Q: How does a nanobody grip a largely helical surface where greasy side chains, which favor burial, lie among polar groups that need water or a partner? The target is GM21877 from Drosophila sechellia.

Target sequence: MFDTRITSVFDDTLYPKDLQKRAIVDQRLHYDSSALATTGRGLTAPLREGKTEIPKARFDALDEVYKTLDLFLESNDFLAGKYLTIADFHVIAVLSSTILLRDVDATMYPKLAGWIQRIRRLPYYEEANGSRMSQVANFIKSKKYTIV

Starting nanobody: QVQLVESGGGSVQAGGSLRLSCAASGSVSSILLMGWFRQAPGKEREGVAALFRSGFFTYYANSVKGRFTVSLDNAKNTVYLQMNSLKPEDTALYYCAALAIFRGSNGSVRVYDYWGQGTQVTVSA

Co-folded model of the target and the binder:
């Protein structure tokens, strides 16, 4: 029988078969692509274009995304519910970049801040040394800009 | 669609090394994670090693930790499995696998697993 999912090497529940749970995971994946990633690009695109000013409204948009992610976690340890799913892995990859421009304030977004620490303490989590993350951090550090 | 092509299998004596490659083609930007499974005769398929393309998460089966290394060349969309200190128990058909996430025009999300045809690894005593 050939019904093993690749996600089973991490956790069999990463993409659940239960249709209600799966629908929540799918919605969270959609939200990441349609809101978080798009908002993040709105912050980095001006920097790639050589601009020295970023409108405050773009940071406000990211704050609204952080608020929404915090709300998803109000009654849940993970973004799509009680257990870890592929939504968590997808979101942390994007969020790790946006944090470099706008940190997650733990007093304003306590559930999101706690979730970040839970993800980073997972047994298969690896620090991104000398990786894509270092390149993104170096790029951002090289840019001078003001928020207007 | 994603296509996966494995290579690098073969025969080696115990203590030897092999490097497996798996080249992905097609909708490669949709791939979230890639990895390796193996199946020995008369046994169930088991996960060997896997990683997320983000670089933040890597899995190794306990039986291969310290001996095997999974890595990804994003420019070539190729995942590798470096297998050192090989043992007869590592003899198996090794499969490359990938998970991809697609968005439809209506905003729906679809998640698919893709599998290669496998490459044989034989380790003699």

A: It has to match both shape and polarity. Every structure and binding effect here is predicted; none of these binders has been made or tested. Numbering runs sequentially along each chain, without an antibody scheme. Changes are always in the binder, and each candidate is compared with the baseline, the best design so far.

Q: Is the Leu99Ser+Val111Tyr candidate predicted to bind worse than the starting design?

A: Yes, far worse, with no reliable pose. In the binder's CDR3 loop, Leu99 rests on target Ile6, and Val111 on target Tyr15 and Ile86. Serine may give up greasy contact while tyrosine crowds its site, but the effects can't be separated.

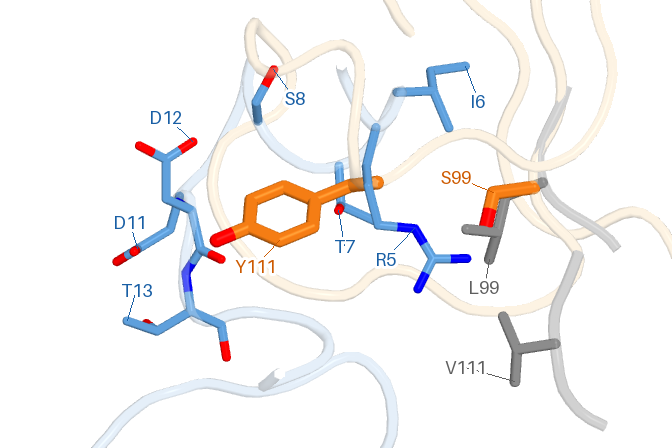
Leu99Ser+Val111Tyr overlaid on the earlier pose near target Arg5, Ile6 and Thr7, with old side chains gray, new ones orange and target residues blue. The close-ups each come from a single predicted structure, whose polar contacts are dashed; the text goes by what most predictions agree on, which may be fewer bonds.

Q: Any predicted binding penalty from Ala98Met?

A: None, and no bonus either, so the baseline stands. Alanine at this CDR3 position only grazes target Ile6, and so does methionine. The extra length apparently finds nothing to fill.

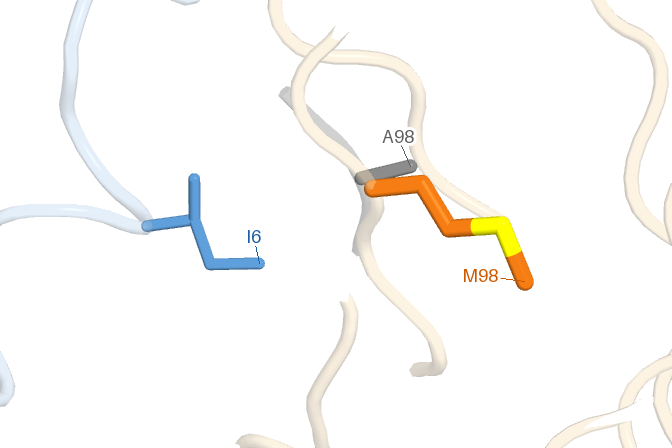
Ala98Met beside target Ile6.

Q: Where do the predictions put Phe52Ser+Phe56Leu: stronger binder, weaker binder or no change?

A: Stronger binder, and the new baseline. In CDR2, Ser52 gives up the ring's contacts with target Phe10 and Phe89, which binder Phe57 and Leu33, respectively, now touch. Leu56 keeps target Tyr125, Met133 and a backbone hydrogen bond to Glu126, trading Ala93, Ser96 and Ala128 for Ile92 and Glu127. Leucine may fit better, though neither change is isolated.

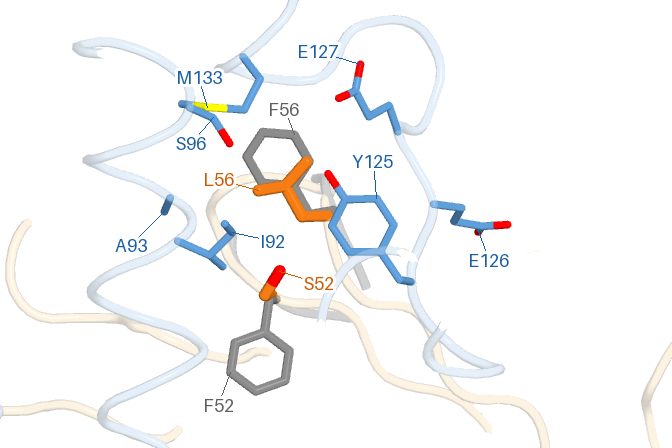
Phe52Ser+Phe56Leu with target Ile92, Tyr125, Glu126 and Met133.

Q: With Thr58Ile, should we expect the binder to improve?

A: No, expect no meaningful change, and Thr58 stays. Both residues touch target Glu126 and form a backbone hydrogen bond with Tyr124, which needs no particular side chain. Isoleucine also reaches target Asn129, to no evident benefit.

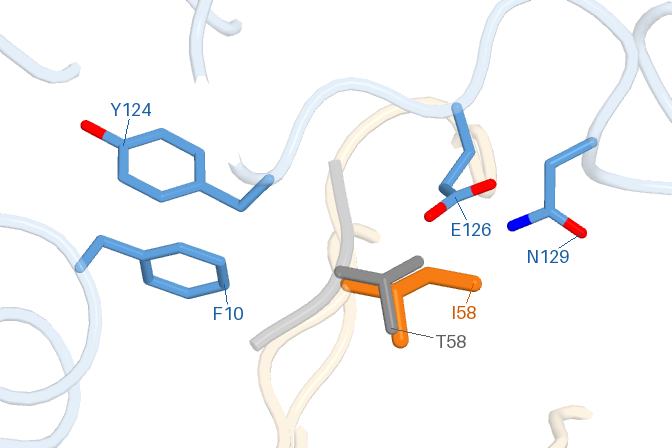
Thr58Ile near target Tyr124, Glu126 and Asn129.

Q: Would you expect Gly55Tyr+Thr58Val to loosen the binder's hold?

A: Yes, it loosens in the model. Gly55 only brushes target Glu126, whereas tyrosine lies against Tyr124 and Ala128. However, the binder shifts, position 58 loses its backbone bond to target Tyr124, and binder Leu32 and Leu33 shed hydrophobic contacts. Since the larger isoleucine is tolerated at 58, the new ring is the likelier cause.

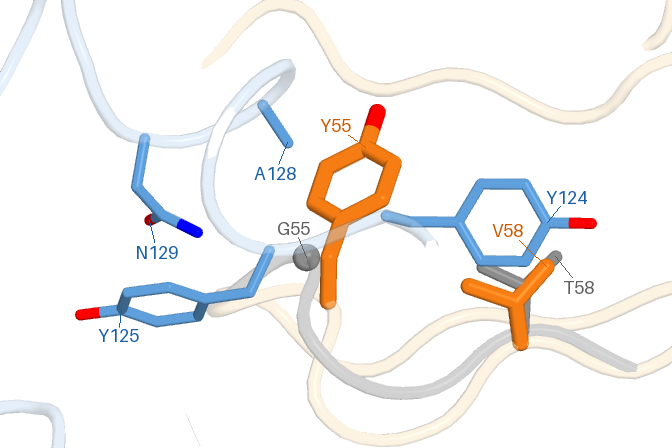
Gly55Tyr+Thr58Val near target Tyr124 and Ala128, with the old binder overlaid on the new pose.

Q: Is Phe57Asn predicted to bind worse than the baseline?

A: Yes, far worse, and no convincing pose emerges. This CDR2 ring nestles among target Phe10, Phe89, Ile92, Ile119, Tyr124 and Tyr125. A small polar amide presumably neither fills that hydrophobic pocket nor repays the cost of leaving water.

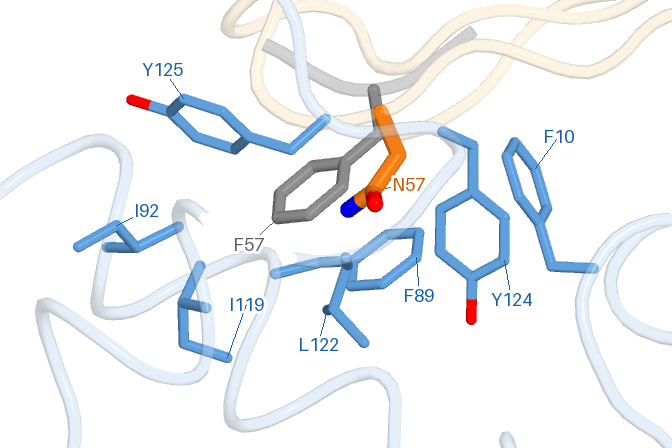
Phe57Asn overlaid on the earlier pose among target Phe10, Phe89, Ile119 and Tyr125.

Q: Does Arg103Tyr carry a predicted penalty?

A: None; it's a bonus, and it joins the baseline. In CDR3, arginine touches only target Ser33, with no salt bridge. Tyrosine keeps that contact and adds Leu29 and His30, suggesting that a flat ring suits this helix face better than a flexible, charged chain.

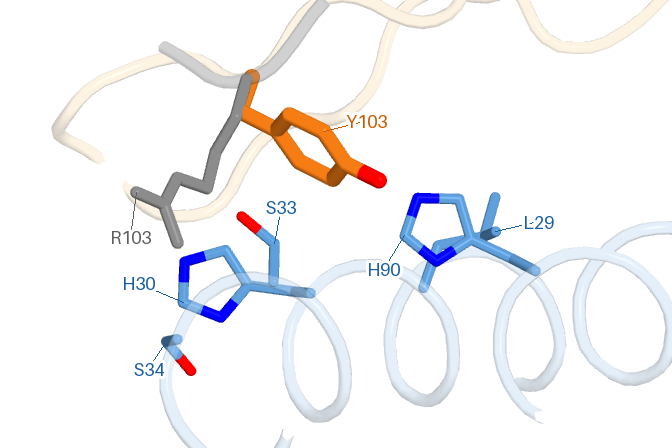
Arg103Tyr against target Leu29, His30 and Ser33.

Q: Sort Leu32Phe+Ser52Phe+Tyr59Lys by predicted effect: stronger, weaker or no change.

A: Stronger, and all three are carried forward. In CDR1, Phe32 keeps leucine's contacts with target Ile86 and His90 and adds Phe89. The restored Phe52 regains target Phe10 and Phe89. In CDR2, Lys59 lies along target Val9 and Phe10 as tyrosine does, but also hydrogen-bonds to their backbone and reaches Tyr124. Any of these could contribute.

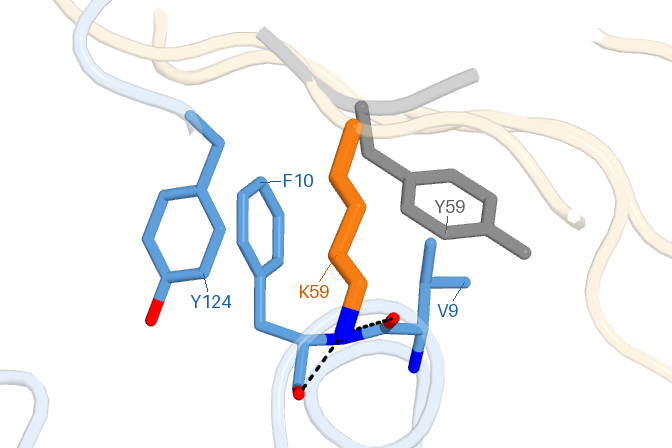
Tyr59Lys beside target Val9, Phe10 and Tyr124.

Q: Should we expect improvement from Leu56Lys+Phe57Val?

A: No, expect a steep decline, with no dependable pose. Leu56 now sits against target Ile92, Tyr125 and Ala128, where lysine would bring charge to a mostly nonpolar patch. Valine is greasy but probably too small for the Phe57 pocket. Either could be responsible.

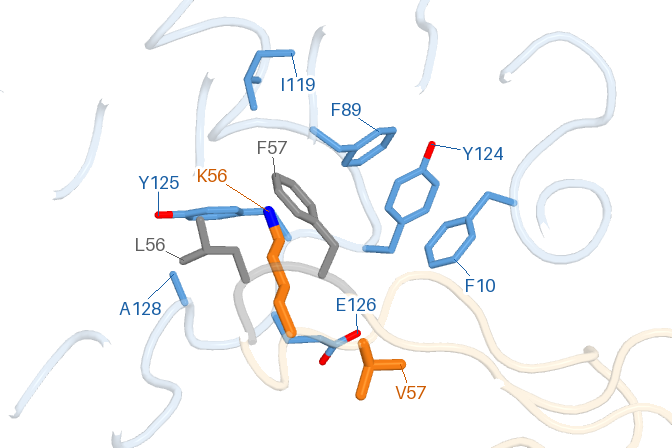
Leu56Lys+Phe57Val overlaid on the earlier pose near target Phe89, Tyr125 and Ala128.

Q: On this baseline, would you expect Thr58Ile to loosen the hold?

A: No, the predicted hold is about the same, so threonine remains. The backbone bond to target Tyr124 persists, and isoleucine adds a contact with Glu126 that seems to matter little.

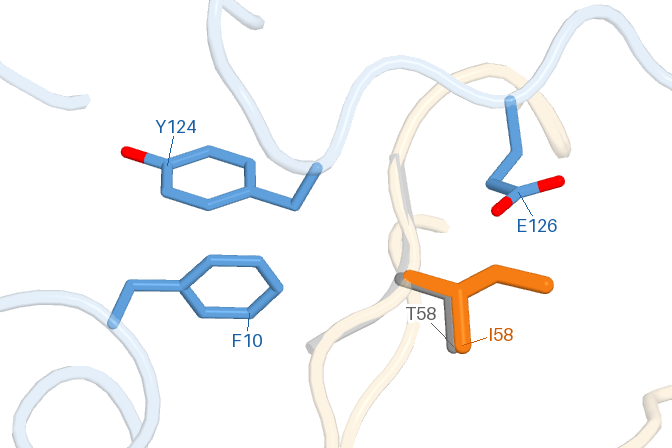
Thr58Ile beside target Tyr124 and Glu126.

Q: Is Ala50Leu+Phe57Ile+Val109Lys a worse binder in the predictions?

A: Yes, much worse, and its placement is uncertain. Ala50 in CDR2 lies against target Val9 and Phe10, perhaps leaving no room for leucine. Isoleucine removes the ring from the Phe57 pocket. Val109 in CDR3 touches target Asp26 and His30; lysine might pair with the aspartate, but nothing shows that here. The blame can't be divided.

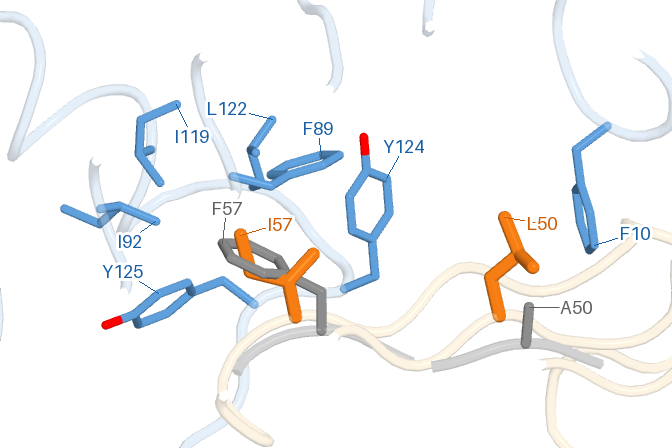
Ala50Leu+Phe57Ile near target Phe10, Phe89 and Tyr125.

Q: Any predicted penalty from Val109Leu?

A: Yes, a penalty. Leucine keeps target Asp26 and His30 and adds Leu29, while binder Leu33 and framework Phe37 swap partners near the target's N-terminus. The extra bulk may nudge the interface, but the contacts don't clearly explain the loss.

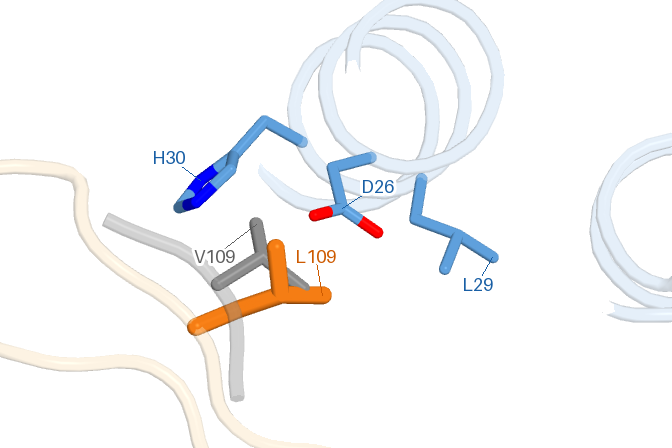
Val109Leu against target Asp26, Leu29 and His30.

Q: Which predicted bin takes Leu56Phe+Lys59Trp+Val111Asp: stronger, weaker or no change?

A: Weaker, by a wide margin, with no trustworthy pose. Phe56 is accommodated in the starting design, so suspicion falls more on the others. Tryptophan lacks the amine that likely bonds Lys59 to the target backbone, and aspartate puts charge where Val111 meets target Tyr15 and Ile86.

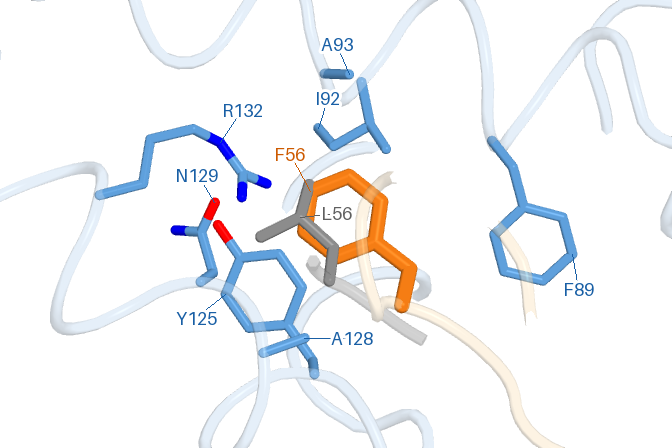
Leu56Phe near target Ile92, Tyr125 and Ala128.

Q: If we introduce Phe52Lys+Lys59Ser+Val109Arg, should we expect a gain?

A: No, expect a large decline, and the model finds no clear pose. Serine is tolerated at 52 earlier, but lysine would set a charge against target Phe10 and Phe89. Ser59 is probably too short to reach the target backbone, and Arg109 may crowd target Asp26 and His30. These explanations remain tentative.

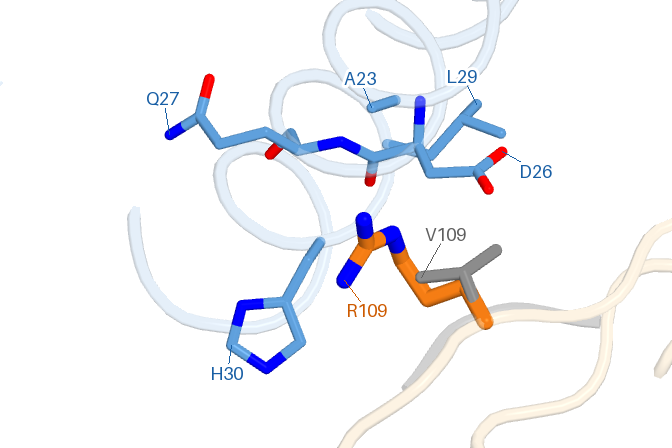
Val109Arg overlaid on the earlier pose near target Asp26, Leu29 and His30.

Q: Would you expect Phe32Asp+Val111Lys to loosen the hold?

A: Yes, the predicted hold is far looser. Asp32 hydrogen-bonds to target His90 but abandons Ile86 and Phe89. Lys111 gains a salt bridge with target Asp26 and a hydrogen bond to Tyr15, yet loses Ile86 and its backbone bond to Arg5. Binder Tyr103 also loses a hydrogen bond to target His90. The new polar pairs apparently can't repay these losses.

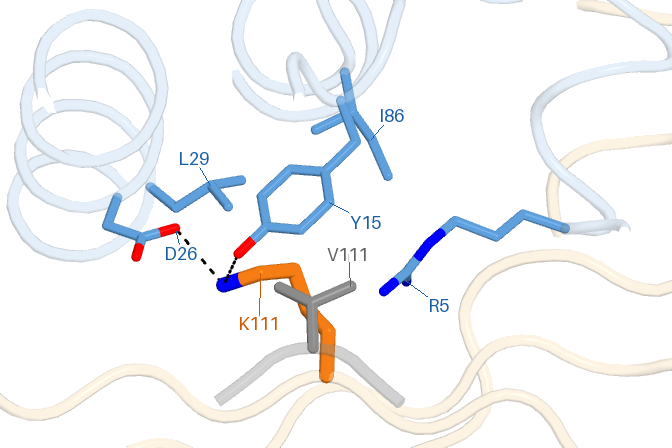
Val111Lys among target Arg5, Tyr15, Asp26 and Ile86.

Q: Which design comes out best overall?

A: The one carrying Leu32Phe+Phe56Leu+Tyr59Lys+Arg103Tyr, with Phe52 restored. It is predicted to bind far better than the start, through a confidently modelled interface.

Final sequence: QVQLVESGGGSVQAGGSLRLSCAASGSVSSIFLMGWFRQAPGKEREGVAALFRSGLFTKYANSVKGRFTVSLDNAKNTVYLQMNSLKPEDTALYYCAALAIFYGSNGSVRVYDYWGQGTQVTVSA

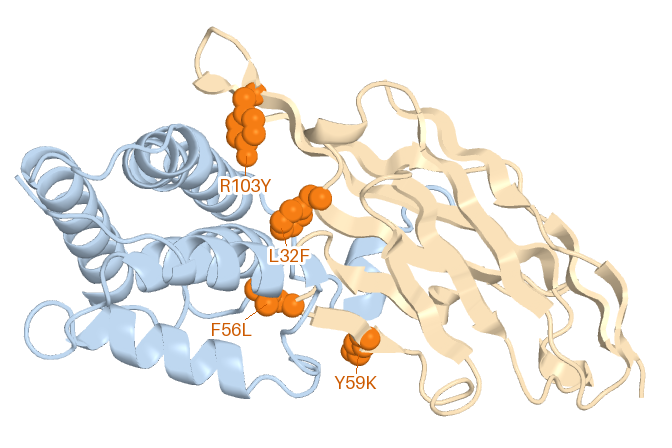
The final complex, with the target pale blue, the binder pale orange and side chains that differ from the start as orange spheres.

Q: What does this target want from a binder?

A: The predictions favor hydrophobic cover around target Phe10, Ile86, Phe89 and Tyr125. Binder Phe57 has the clearest support as an anchor, and Tyr103 is the one gain traced to a single change. Phe32, Phe52, Leu56 and the backbone-bonding Lys59 are favored only in combinations. The best design also keeps Ala50 small, Leu99 and Val111 nonpolar, Asp113 paired with target Arg5, and the backbone of 58 bonded to target Tyr124. Positions 58 and 98 show some latitude.

The predictions argue against removing the ring at 57 or enlarging Val109. Less directly, they discourage bulk at 55 and charge at 32, 52, 56 or 111, even where it buys a salt bridge.